# Nanobody variants against an Lrp family regulator

The target is a DNA-binding Lrp family transcriptional regulator from Rhizobiaceae.

Target sequence: MKPIFVQLQCAPGKTYEVADAIYKKEIVSEMYSTSGDYDLLIKVYVEEGEDIGKFINDNIATVPGISRSLTTLTFNAF

Starting nanobody binder, numbered sequentially like the target: QVQLVESVGGLVQPGDSLRLSCAASGPTDGIMAVAWFRQVPGKEREFVSHITPGGYAKYADSVEGRFTISRDSAKRTVYLQMNTLAPEDTAAYYCAASETLSLYYGNPKAYGSWGQGTLVTVSS

This is the structural model for those sequences.
Amino acid sequence: MKPIFVQLQCAPGKTYEVADAIYKKEIVSEMYSTSGDYDLLIKVYVEEGEDIGKFINDNIATVPGISRSLTTLTFNAF
Amino acid sequence: QVQLVESVGGLVQPGDSLRLSCAASGPTDGIMAVAWFRQVPGKEREFVSHITPGGYAKYADSVEGRFTISRDSAKRTVYLQMNTLAPEDTAAYYCAASETLSLYYGNPKAYGSWGQGTLVTVSS
């Protein structure tokens, strides 16, 4: 399994509602609230060979209250 | 540093109720979960419940339906309402806080801040 990182910008006042909705899906390794352009940083482990685009669409993009998302793939851990 | 202070516990009889509180002070803005753990002497700390800032709660199977966790953000306080107490609920109860939400929420190592604990005794 390899980690991916997802940053979410949430609609005003919706950050904790979005966080709870994603947390309920039981996919989150770690989730943090953050400052700056994004409101949430999420670490998720995905199966080898899994379609990451479909994974995001099914589990993240379906959650109401998300204004932007940025998915960062990983190649190597150092 | 975040400081957590539990209310005084107590000695109660089977079937009784008791409400614990956990008051948080210091830099609380980064807290993503507040949890209750309990420990019987000679055993590891056991997850009881946790709650998120948004109000989503999780419970250990052994307490679900009997215990309710809640929060009052204005008072920076989390409560554990313990109903239908039984002798197996006798333990030291600890409040804990984490700056992350995690699938590992049942592991004490996921929590960076801890209260001193309070004893709850349910007579047999």

All structures and binding effects described here are computed predictions, not measurements.

## 1. Variant A110V

The first swap enlarges the binder's A110, a CDR3 residue with no steady target contact. The predicted verdict on A110V is improved binding, and the variant becomes the current lead.

V110 makes no steady contact either, but the binder's L103 now also rests against target I27. Valine may help indirectly, by settling the loop.

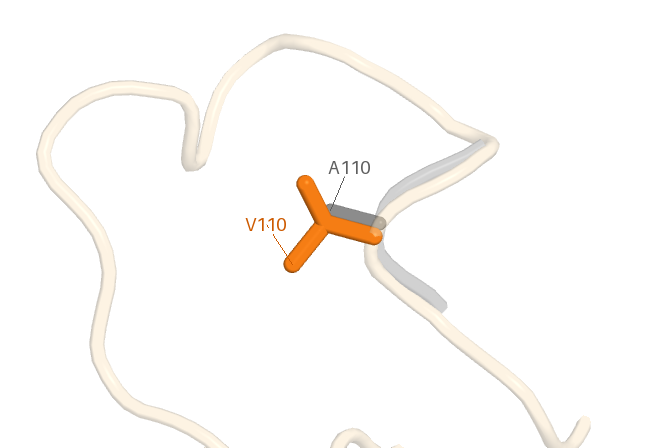
A110V is shown with no target residue close enough to draw; close-ups color old side chains gray, new ones orange and target residues blue. Throughout, dashed lines are the polar contacts of just the one model drawn; the discussion ignores those that don't recur across predictions.

## 2. Variant T52F, T100Y, L101Y

The binder's T52, in CDR2, hydrogen-bonds to target D20 and touches Y23. In CDR3, T100 bonds to the backbone of target M31 and touches Y32, while L101 lies against target Y23 and M31, pairing backbones with the latter.

Making all three aromatic is predicted to weaken binding greatly. No reliable complex emerges. The rings may overcrowd a close-fitting surface, though none can be blamed individually.

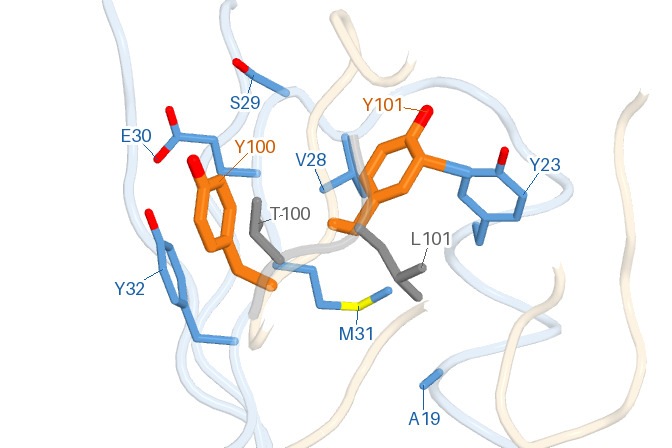
L101Y and T100Y are shown with target residues including Y23, M31 and Y32.

## 3. Variant P53A, E99D, L103N

The binder's P53 touches target Y16, and its E99 only grazes target M31 and Y32. Its L103 covers target E26, I27 and V28, with a backbone hydrogen bond to V28. Binding-wise, this variant is predicted to be improved, and it becomes the current lead.

A53 retains the contact with target Y16, and the shorter D99 settles against target Y32. N103 gives up target I27 but keeps the V28 bond and adds one to the E26 backbone. A polar amide plausibly suits this exposed backbone, although the swaps share the credit. The gain comes despite a lost salt bridge between binder K58 and target E26.

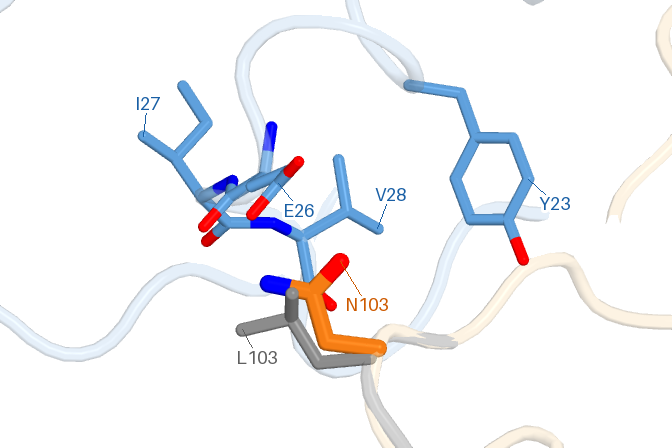
L103N is shown with target Y23, E26, I27 and V28.

## 4. Variant T100V, L101I, N107R

These CDR3 swaps remove the T100 hydroxyl near target M31, reshape L101 beside target Y23 and M31, and put a positive charge at N107, which has no steady target contact. Due to this combination, the modelled interaction is severely undermined.

The binder finds no dependable placement, so contacts cannot show which swap is responsible.

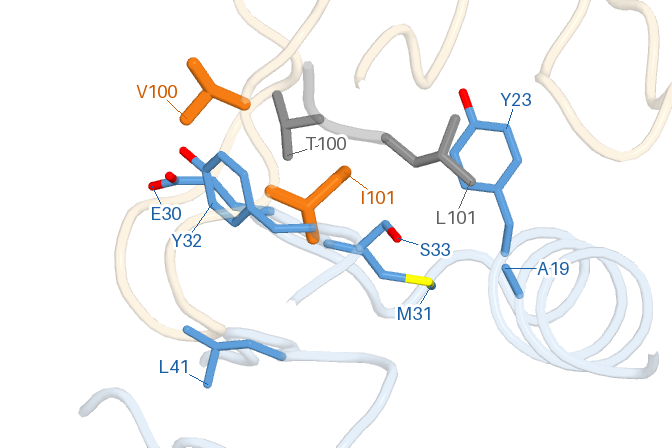
L101I and T100V are laid onto the earlier design's pose, near target Y23, E30, M31 and Y32.

## 5. Variant T100V, L101I, K109E

The same swaps at the binder's T100 and L101, both beside target M31, now accompany a charge reversal at K109, which lacks steady target contact. The predicted consequence is weakened binding.

V100 touches target E30, M31 and Y32 but cannot make threonine's side-chain hydrogen bond. I101 keeps leucine's contacts, and E109 stays off the target. Binder M32 gains contact with target Y32, and binder Y56 a backbone bond to target D20, but binder S102 loses its backbone bond to target Y23. The lost bonds may outweigh the gains.

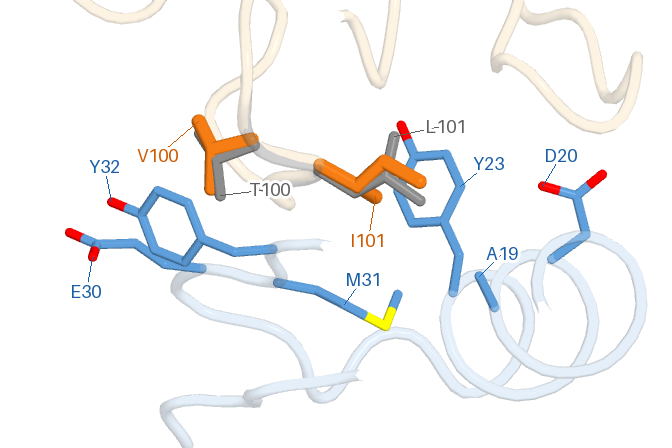
L101I and T100V are shown with target residues including Y23, E30, M31 and Y32.

## 6. Variant L101I

Here only the binder's L101 changes, at its site against target Y23 and M31. The modelled interaction loses strength against the current lead.

Isoleucine preserves those contacts and the backbone pairing. Again binder Y56 gains its bond to target D20 while binder S102 loses its bond to target Y23. Branching closer to the backbone may shift the loop, at a cost in this setting.

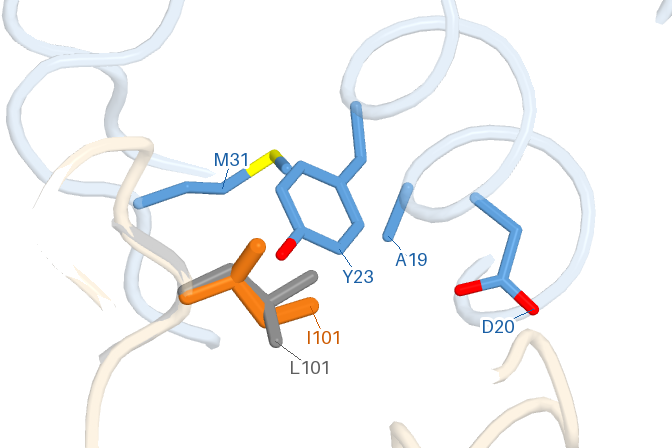
L101I is shown with target A19, D20, Y23 and M31.

## 7. Variant G54S, D99P, S102T

The binder's G54, in CDR2, skims target Y16 and D20, and its D99 touches target Y32. Its S102 hydrogen-bonds to target Y23 and to the S29 backbone. The predicted verdict on these swaps is sharply reduced binding.

No credible complex forms. Each swap restricts the backbone or adds bulk, so any could disturb the fit.

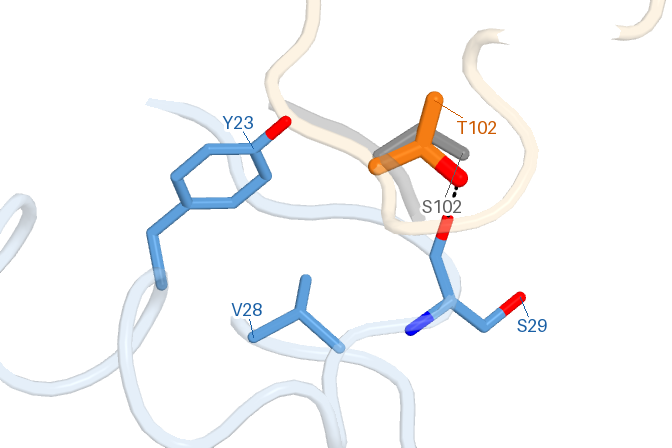
S102T is shown with target Y23, V28 and S29.

## 8. Variant T100V, L101I, Y104K

The swaps at the binder's T100 and L101, next to target M31, return with a swap at Y104, whose ring leans on target S29. This set is predicted to strengthen binding, and the variant becomes the current lead.

V100 lies against target E30 and Y32, I101 keeps leucine's contacts, and K104 has no steady partner. Binder M32 reaches target Y32, binder Y56 bonds to target D20, and binder K58 recovers its salt bridge with target E26. Meanwhile, binder S102 loses its bond to target Y23, and binder N103 leaves target E26, pairing backbones with S29.

The same pair fared poorly alongside N107R or K109E, so context matters. Removing the ring at 104 may let CDR3 reseat, but Y104K is never tested alone.

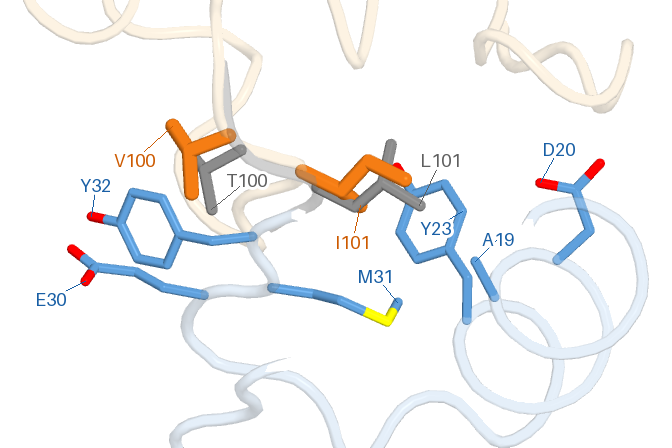
L101I and T100V are shown with target residues including Y23, E30, M31 and Y32.

## 9. Variant D29E, G54I, G55T

The binder's D29, in CDR1, brushes target Y16. Its G54 lightly touches target Y16 and D20, and its G55 just reaches D20. Binding-wise, the variant is predicted to be badly impaired.

I54 presses against target A19 and Y23, while E29 and T55 make no steady contact. Binder H50 loses its hydrogen bond and packing with target Y23, and binder T52 its bond to target D20. Side chains in place of the glycines probably push CDR2 out of position on the target helix.

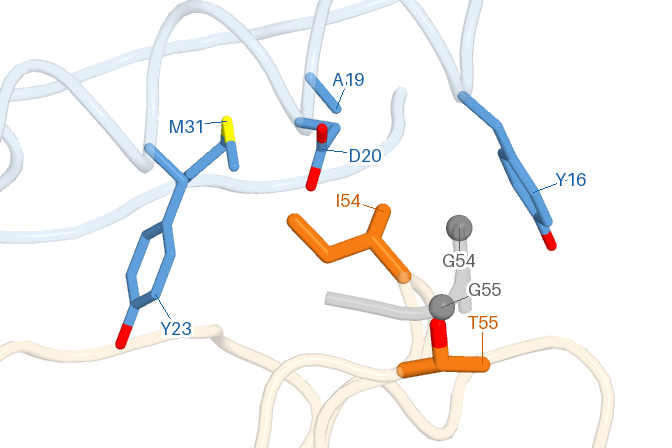
G54I and G55T are shown with target Y16, A19, D20, Y23 and M31.

## 10. Variant N107R

The binder's N107, with no steady target contact, now changes alone. Due to N107R, the predicted interaction is strongly undermined.

Arginine finds no target partner, and binder N103 loses its packing against target S29. That change hardly explains so large an effect, and CDR3 may depend on N107 for its shape. The result also makes this swap a suspect in variant 4.

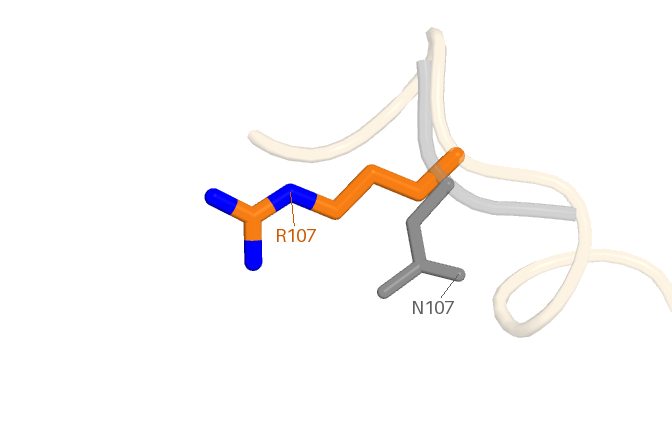
N107R is shown with no target residue close enough to draw.

## 11. Variant D99E, V100A, I101L

In the current lead, binder D99 only grazes target M31 and Y32, V100 touches target E30 and Y32, and I101 lies against target Y23 and M31. The predicted consequence of these swaps is roughly preserved binding, and the current lead stays.

E99 remains peripheral, A100 retains only target Y32, and L101 keeps isoleucine's contacts. Binder S102 regains its bond to target Y23, while binder H50 loses its own, and binder K58 lets go of target Y23 and E26. These changes may roughly cancel.

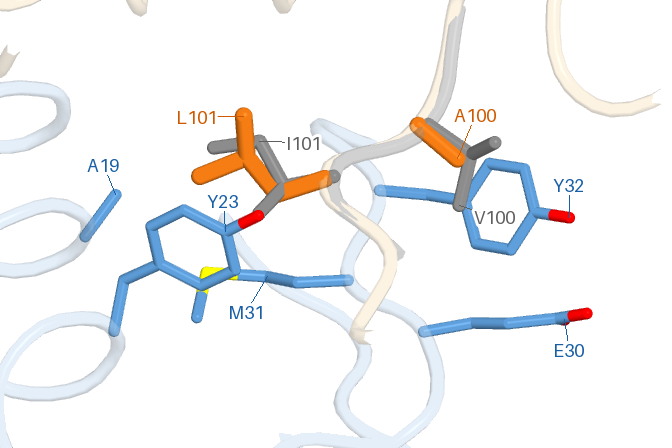
I101L and V100A are shown with target A19, Y23, E30, M31 and Y32.

## 12. Variant T52V, V100F, S102G

The binder's T52 and S102 hydrogen-bond to target D20 and the S29 backbone, respectively, while its V100 touches target E30 and Y32. The modelled interaction loses much of its strength against the current lead.

V52 still touches target Y23 but cannot bond to D20, and G102 makes only glancing contacts. F100 reaches no new partner. Binder M32 also loses target Y32, and binder Y56 its packing against target D20. Removing both hydroxyls is a likely cause, though the ring may contribute.

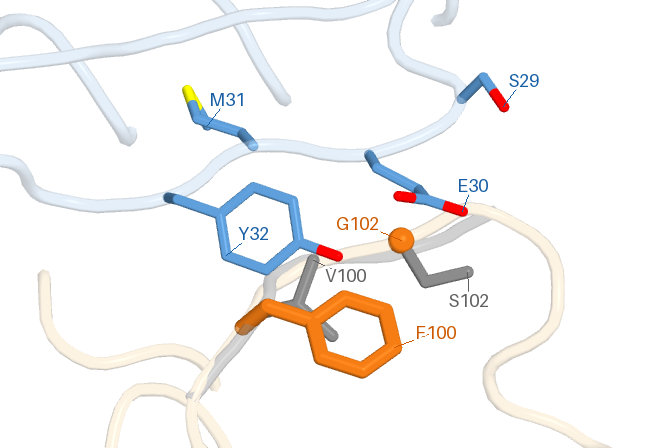
V100F and S102G are shown with target S29, E30, M31 and Y32.

## 13. Variant A53P, I101L, N103P

The binder's A53 touches target Y16, and its I101 meets target Y23 and M31. Its N103 rests on target V28 and S29, pairing backbones with S29. The predicted verdict is reduced binding.

P53 and L101 keep those positions' contacts, and binder H50, K58 and S102 shift as in variant 11. P103 still touches target S29 but loses V28 and the backbone bond. Proline has no amide hydrogen to donate, which may explain the decline.

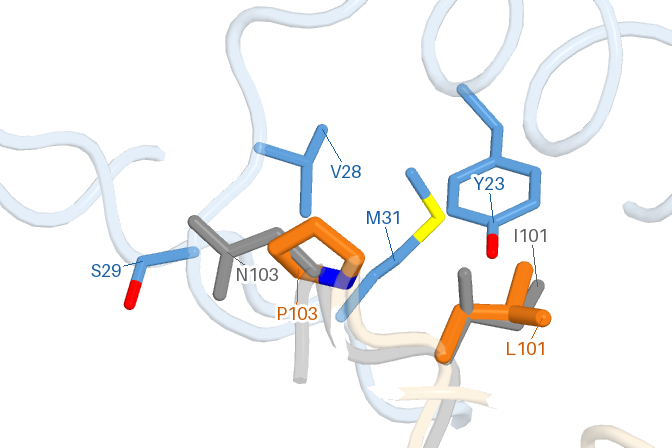
I101L and N103P are shown with target Y23, V28, S29 and M31.

## 14. Variant G54V

The binder's G54, in slight contact with target Y16 and D20, now changes alone. G54V is predicted to weaken binding drastically.

The complex cannot be modelled with confidence. Every variant replacing this glycine fares badly, suggesting that the turn needs its flexibility or has little room beside the target helix.

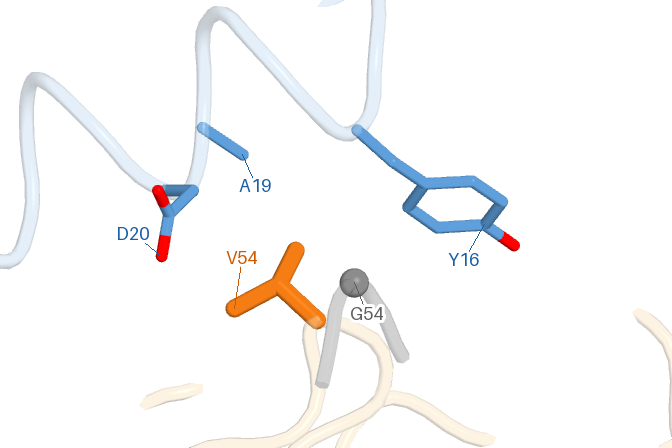
G54V is shown with target Y16, A19 and D20.

## 15. Variant V34T

The binder's V34, in CDR1, has no steady target contact. Binding-wise, the V34T variant is predicted to be essentially unchanged, and it is not carried forward.

T34 also stays off the target, and a new backbone bond from binder G55 to target D20 brings no clear benefit. Threonine's similar shape probably makes it tolerable.

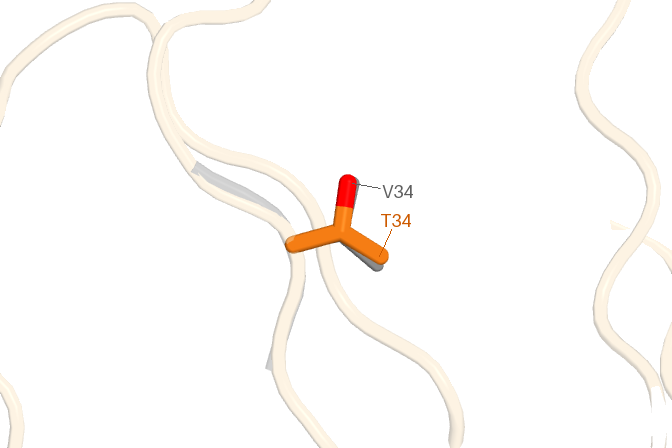
V34T is shown with no target residue close enough to draw.

## 16. Variant I31V

The binder's I31 is another CDR1 residue without steady target contact. With I31V, the modelled interaction is largely undisturbed, and the current lead stays.

V31 makes no steady contact either, so the missing carbon appears to matter little.

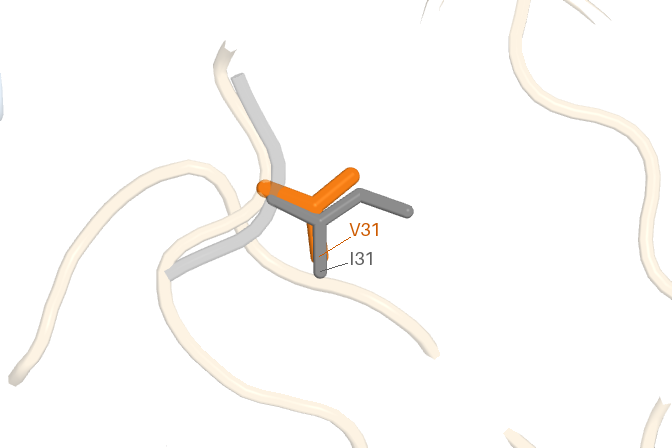
I31V is shown with no target residue close enough to draw.

## 17. Variant M32L, T52R, Y56R

The binder's M32 spans target M31, Y32 and S33, and its T52 bonds to target D20. Its Y56 covers target D20, Y23 and K24, with a backbone bond to D20. The predicted consequence of these swaps is greatly weakened binding.

No trustworthy complex results. Arginine could in principle pair with target D20, but may fit poorly where a small hydroxyl and a flat ring sit. M32L may also contribute.

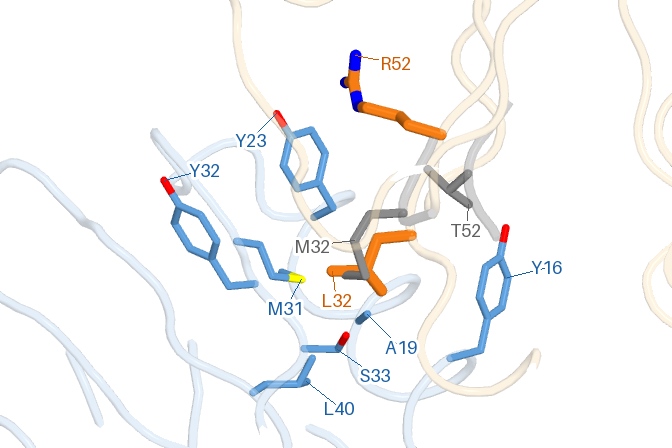
M32L and T52R are shown with target residues including Y23, M31, Y32 and S33.

## 18. Variant H50K, V100M, Y105W

The binder's H50 touches and hydrogen-bonds to target Y23, which binder Y105 only skims. Its V100 meets target E30 and Y32. The modelled interaction loses considerable strength against the current lead.

All three replacements keep their predecessors' contacts. Binder S102 regains its bond to target Y23, and binder K58 loses its salt bridge with target E26. Variant 11 tolerates that same exchange, so the contacts do not explain this drop.

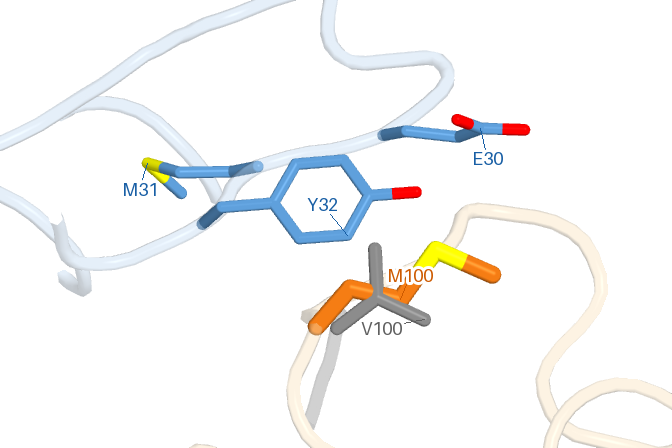
V100M is shown with target E30, M31 and Y32.

## 19. Variant A53V, Y56H, N103L

The binder's A53 touches target Y16, its Y56 lies across target D20, Y23 and K24, and its N103 meets target V28 and S29. The predicted verdict is much reduced binding.

No convincing placement is found. Leucine at 103 is compatible with the starting complex, so suspicion leans toward the CDR2 swaps, though neither is isolated.

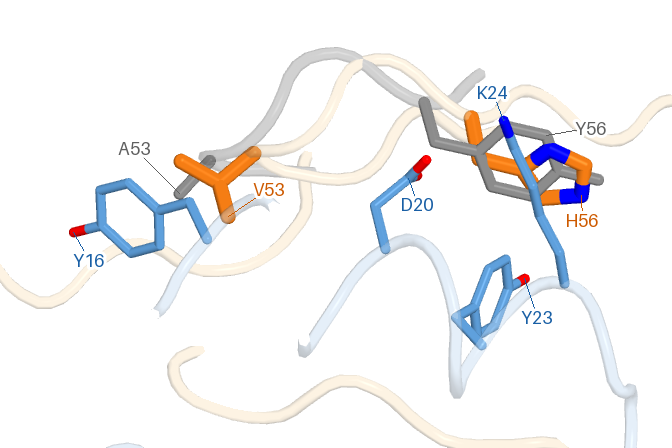
Y56H and A53V are shown with target Y16, D20, Y23 and K24.

## The final design

Variant 8 is the best overall, with a confidently modelled interface and far better predicted binding than the start. It carries P53A, E99D, T100V, L101I, L103N, Y104K and A110V.

Final sequence: QVQLVESVGGLVQPGDSLRLSCAASGPTDGIMAVAWFRQVPGKEREFVSHITAGGYAKYADSVEGRFTISRDSAKRTVYLQMNTLAPEDTAAYYCAASDVISNKYGNPKVYGSWGQGTLVTVSS

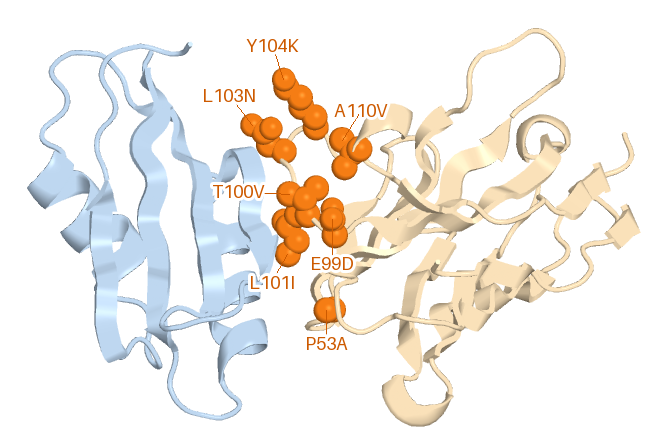
The final complex shows the target in pale blue, the binder in pale orange and side chains that differ from the start as orange spheres.

## What this target wants from a binder

Against the target helix, the predictions favor a compact CDR2. Binder H50 and T52 supply hydrogen bonds to target Y23 and D20, A53 fits beside target Y16, and Y56 lays a ring across target D20, Y23 and K24. Binder K58 offers a positive charge to target E26, although one improved variant does without that salt bridge.

Along the target strand from V28 to S33, they favor backbone pairing through binder positions 101 and 103, with modest side chains: valine or alanine at 100, isoleucine or leucine at 101 depending on context, serine at 102 and asparagine at 103. Binder M32 adds nonpolar contact around target Y32.

The clearest swaps to avoid in the binder are G54V and N107R, each predicted to be very damaging alone. Evidence from combined swaps also argues against losing the hydroxyls at 52 and 102, replacing Y56, adding bulk at 100 or placing proline at 103. Positions with little or no target contact deserve care too: A110V improves predicted binding without any steady contact of its own.